# Substitutions in a minibinder against bacterial acyl carrier protein

The target is a bacterial acyl carrier protein.

Target sequence: MIFEKLAALLAEQFSVDVDSITMDTTFEDLNADSLDIVELTMALEEEFGLEEMEDEDLSGIATVADLVRYLKSKLDD

Starting binder: SGAERARIDALAVLYLQARKTYWAAQRALEAGSPEARDHVERFGRLFEQVERTLDPRGGTPKQRRQHAFHQRVGQLLEDLRRALAAVQ

Predicted structure:
Amino acid sequence: MIFEKLAALLAEQFSVDVDSITMDTTFEDLNADSLDIVELTMALEEEFGLEEMEDEDLSGIATVADLVRYLKSKLDD
Amino acid sequence: SGAERARIDALAVLYLQARKTYWAAQRALEAGSPEARDHVERFGRLFEQVERTLDPRGGTPKQRRQHAFHQRVGQLLEDLRRALAAVQ
């Protein structure tokens, strides 16, 4: 499922317990800096087989829920 | 520290450029564009610039993740090079 795969990726990227990640988790909660954001973007594109995420789309993503919604819209289901 | 913050900022700039270059390379390869080689070579130079920017003695958890991510980007570079060779 998208959330489970995303939570595993975030736990690895930010060195946090996967069980601490919820739909309400923000990147501020994870103490993400500018490097973390670009690394995550590239990892998401690779891991989910996405095309290039647009800057406009990225600006609208603040929570895990936002990411899940975005990924669902890009993956045909 | 200020030096580590400056390193993080520099890495972020390089990866923003690398990400855009990666996608330019992918699009050029898909289109059969003569620009594909130039994009792949530029991505390789950005990969090397990242390597020179990393702290080779870095042992903090965050620094170890930076090195691990650099290795993942190296795989992307090899994938691009393989794709470029295949369209010859």

All structures and effects here come from computational prediction rather than measurement, and real binding may differ.

## The surface around the target's L35

The first step, Q66K/H67V, is computed to be strongly unfavorable. In binder helix 3, K66 keeps the glutamine's packing against the target's L35 and adds salt bridges to its D36 and E39. Position 67 makes no steady contact before or after. These contacts do not explain the loss, and the starting binder remains the working design.

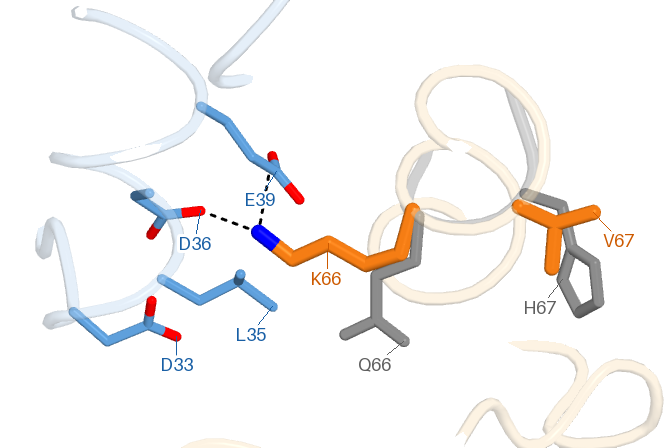
Q66K/H67V near target D33, L35, D36 and E39, with old side chains gray, new ones orange and target residues blue. Dashes in these pictures mark polar contacts in a single prediction; the description keeps to bonds found in a majority of the models.

With L11R/A12L, in helix 1, predicted affinity falls sharply. R11 still lies against the target's L35, but L12 gives up the alanine's contact there and reaches V38 instead. The binder's I8 also loses L35, so the bulkier pair may be pushing the helix off this leucine.

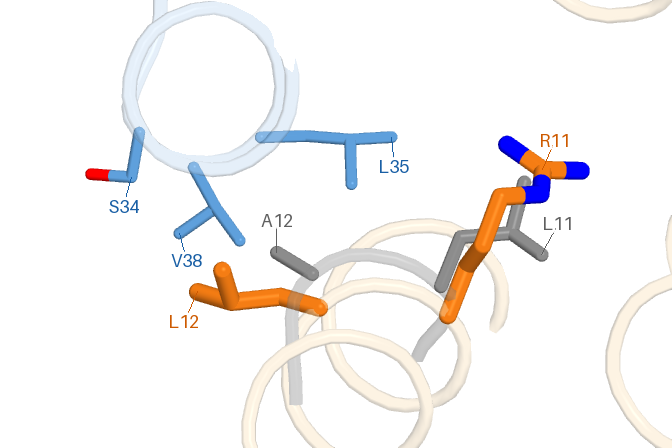
L11R/A12L beside target S34, L35 and V38.

F69V/L76M is expected to hurt badly. The binder's F69 covers the target's E39 and M42, whereas valine touches only L35. Position 76 moves from the target's E46 to M42, and the binder's W23 loses its hydrogen bond to E45. Removing the ring plausibly lets the binder settle differently.

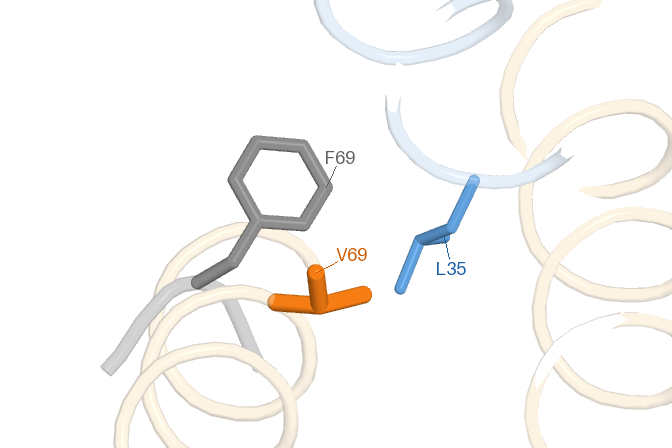
F69V near target L35, with the old binder superposed on the new pose.

A12L/L16Y is also computed to be very unfavorable. Leucine at binder position 12 again loses the target's L35, keeping only S34. Y16 merely grazes the target's V38 and D55, where L16 sat against V38. There may be too little room for both larger side chains.

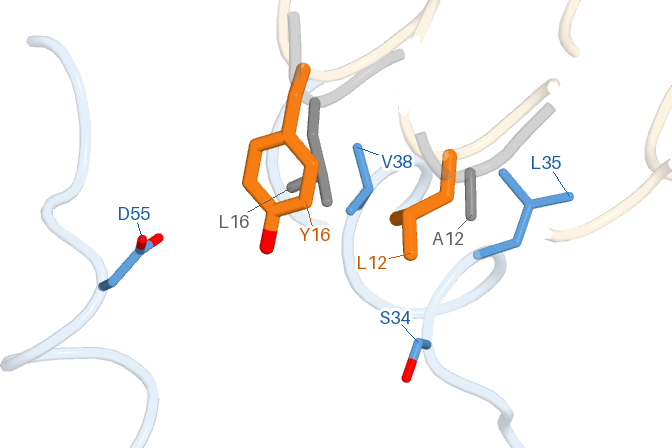
A12L/L16Y with target S34, L35, V38 and D55.

## The target's acidic edge and its V38–M42 patch

Predicted affinity falls steeply with L11N/K20E. The binder's N11 still touches the target's L35, though a polar amide is a poor partner for leucine. E20 forfeits the lysine's salt bridges to the target's E52 and D55, and an acid facing two acids is a likely cost.

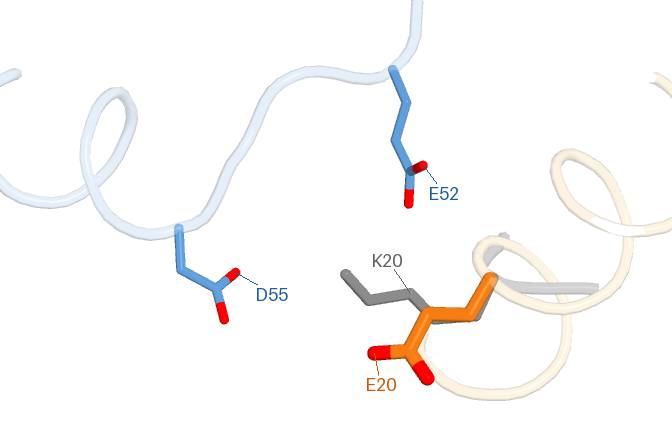
K20E opposite target E52 and D55.

A12V/R27K is expected to hurt. The binder's V12 keeps both target partners, S34 and L35, but the shorter K27 does not hold the arginine's salt bridge to the target's E52. The binder's Y15 also loses V38. Either lost reach or added bulk could be responsible.

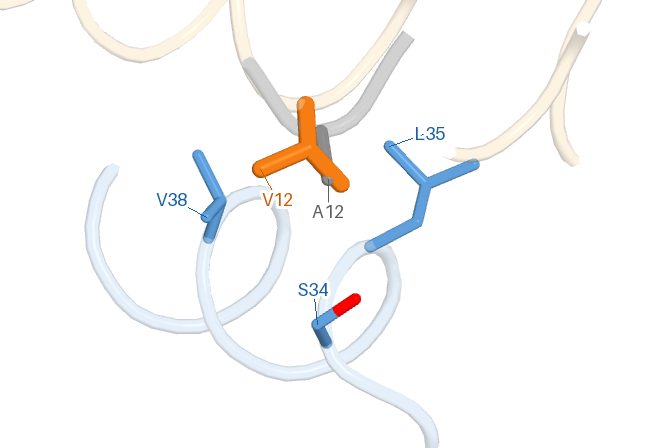
A12V beside target S34, L35 and V38.

For F69Y/L76I, predicted affinity falls a long way. Tyrosine covers the target's E39 and M42 as phenylalanine does, while I76 loses the leucine's contact with E46. In helix 1, I8 leaves the target's L35 for D33 and Y15 leaves V38, suggesting a shift that extends across the interface.

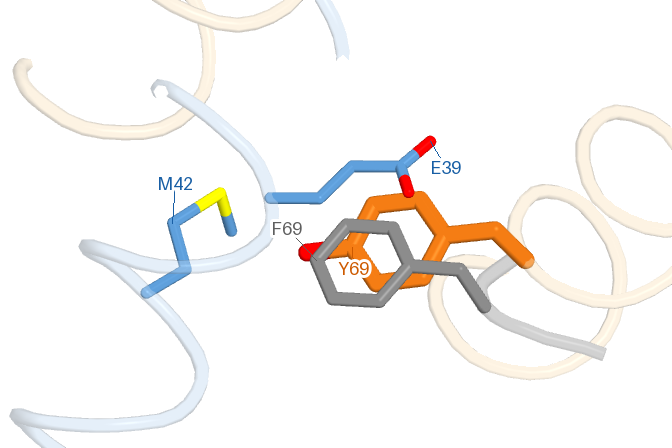
F69Y against target E39 and M42.

L16D/T53I is computed to be favorable and becomes the working design. The binder's D16 still meets the target's V38, although it puts a negative charge near D55. Position 53, in helix 2, has no steady contact either way. The binder's I8 gains the target's D33 and its D9 hydrogen-bonds to S34, while Y15 loses V38 and K20 loses E52. The same new contacts appear in several unfavorable steps, so the benefit has no clear explanation.

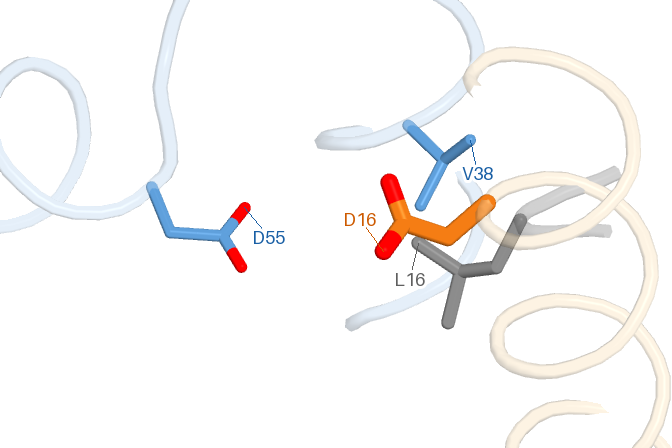
L16D near target V38 and D55.

## The periphery and the contacts with the target's E45 and E46

With L29F/L54R, predicted affinity rises, and both substitutions are carried forward. Neither binder position, one in helix 1 and one in a loop, steadily touches the target before or after. An effect on the binder's own fold is possible, but the contacts cannot tell us.

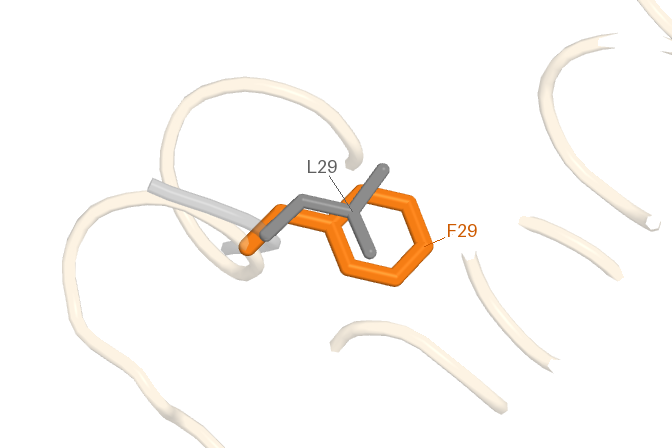
L29F, with no target residue close enough to be drawn.

K20R/W23R is expected to hurt a great deal. The binder's R20 bridges to the target's E52 and E54 as well as D55. R23 forms a salt bridge to the target's E45 and still touches E52, but loses the tryptophan's packing on E45 and E51. The broad indole may offer a fit that extra charge pairs cannot replace.

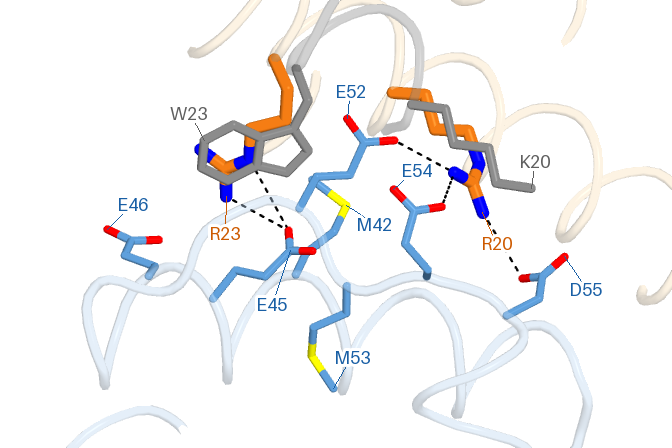
K20R/W23R among target M42, E45, E46, E52, M53, E54 and D55.

R72K/L76V leaves predicted affinity essentially unchanged and is not kept. By now the binder's R72 has no steady partner and L76 only brushes the target's M42. K72 gains a salt bridge to the target's E46 and V76 loses touch, so this edge seems to contribute little.

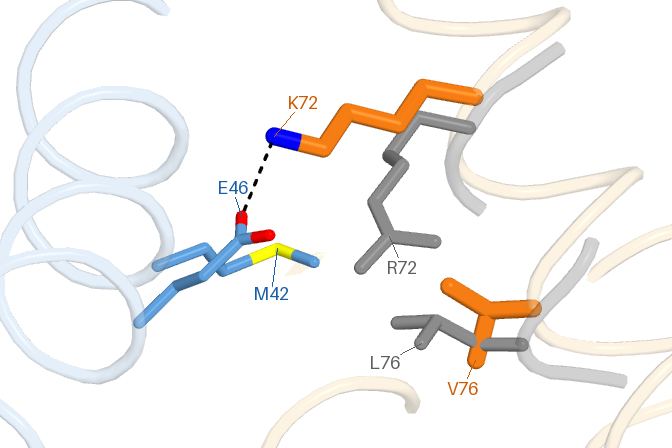
R72K/L76V near target M42 and E46.

## The central contacts and the target's D33 and D36

L11V/F69Y is computed to be unfavorable. The binder's V11 meets the target's L35 more fully than L11 now does, but I8 loses that contact. Y69 again retains the target's E39 and M42. Both designs with this tyrosine fare worse, perhaps because its hydroxyl is awkward to accommodate, though it is never tested alone.

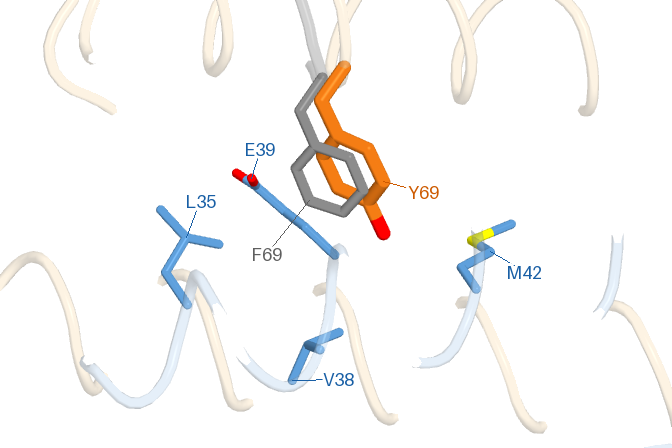
F69Y with target L35, V38, E39 and M42.

Predicted affinity falls heavily with D16F/K62F. The binder's F16 removes the like-charge pairing and packs against the target's V38, D55 and L58. F62, however, makes no steady contact, where lysine bridged the target's D33 and D36. Losing those bridges may outweigh the new packing, or position 16 may dislike rings.

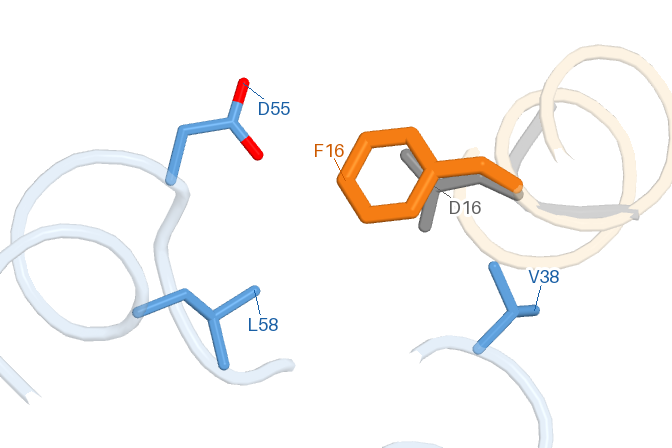
D16F against target V38, D55 and L58.

A12E/R19K is expected to be very harmful, and no reliable bound arrangement emerges. In the working design, the binder's A12 sits against the target's S34 and L35. Its R19 lies along the target's T41, M42 and E45, pairs with the charge of E45 and hydrogen-bonds to the M53 backbone. Glutamate probably suits the first site poorly, and lysine may be unable to make both polar contacts at the second.

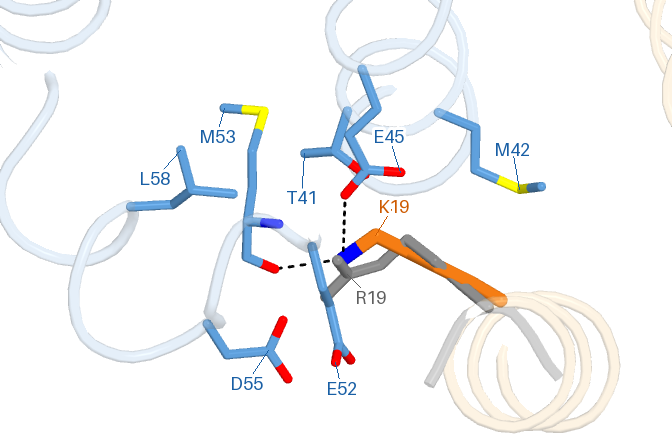
R19K with target T41, M42, E45, E52, M53, D55 and L58.

K62Y/F69N is computed to be unfavorable. The binder's Y62 packs against and hydrogen-bonds to the target's D33, but both salt bridges are gone. N69 keeps the target's E39 and loses M42. The binder's R65 picks up D36 and its V73 picks up M42, apparently without fully compensating.

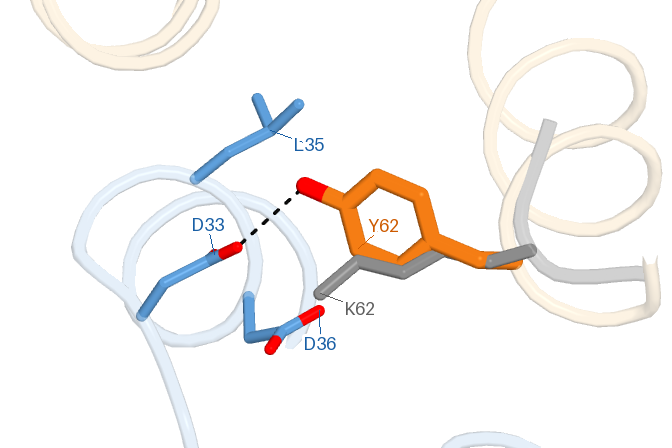
K62Y beside target D33, L35 and D36.

## The flanks at the target's Q13 and E52

E30R/R65Q is computed to be about neutral and is not adopted. The binder's R30 makes a salt bridge to the target's E51, where glutamate had no steady contact. Q65 keeps the arginine's packing and backbone hydrogen bond at the target's Q13, and exchanges a hydrogen bond to S15 for one to E39. Either both changes matter little or they cancel.

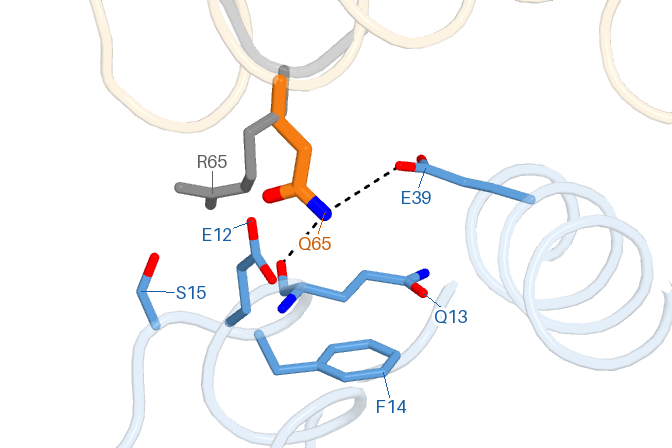
R65Q near target E12, Q13, F14, S15 and E39.

With A12V/R27V, predicted affinity falls markedly. V12 again keeps the target's S34 and L35, while V27 cannot form the salt bridge to E52. The binder's I8, D9 and D16 lose the target's D33, S34 and V38, respectively, which suggests that helix 1 sits less snugly.

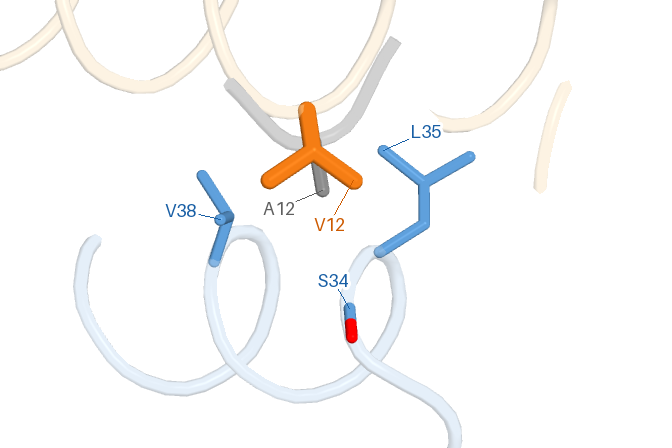
A12V next to target S34, L35 and V38.

## What the target wants from a binder

The best design carries L16D/L29F/T53I/L54R. It is computed to be far more favorable than the start, with a confidently predicted interface.

Final binder: SGAERARIDALAVLYDQARKTYWAAQRAFEAGSPEARDHVERFGRLFEQVERIRDPRGGTPKQRRQHAFHQRVGQLLEDLRRALAAVQ

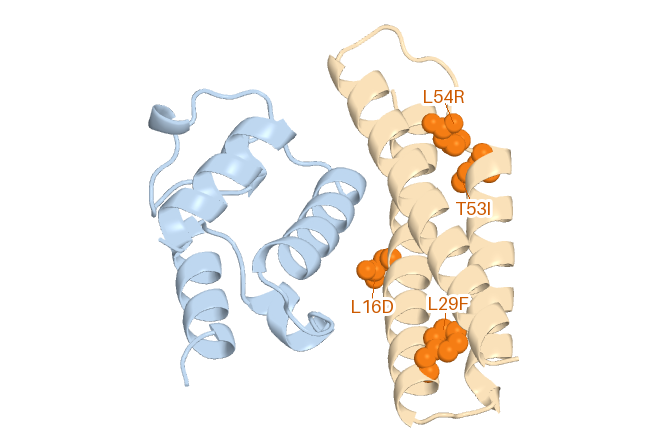
The final complex, with the target pale blue, the binder pale orange and side chains that differ from the start as orange spheres.

The predictions favor a binder that covers the target's L35, V38 and M42 and sets positive charges against the surrounding acids. Since substitutions come in pairs, preferences at single positions remain inferences.

On the binder, I8, A12, Y15 and Q66 surround the target's L35, and D9 hydrogen-bonds to S34. Position 12 appears to need a small side chain, as every design enlarging it fares worse. Phenylalanine is preferred at 69, over the target's M42, and tryptophan at 23, along E45, E51 and E52. Binder position 16 accepts aspartate beside the target's V38, while both designs with a ring there do poorly.

The favored charge pairs join the binder's R19 to the target's E45, K20 to D55, R27 to E52, and K62 to D33 and D36. At binder position 65, either arginine or glutamine can hydrogen-bond to the target's Q13 backbone.

The predictions argue against crowding position 12, removing those basic residues or replacing the rings at 23 and 69. Adding salt bridges is no guarantee of higher predicted affinity, and three of the four retained substitutions make no steady contact with the target at all.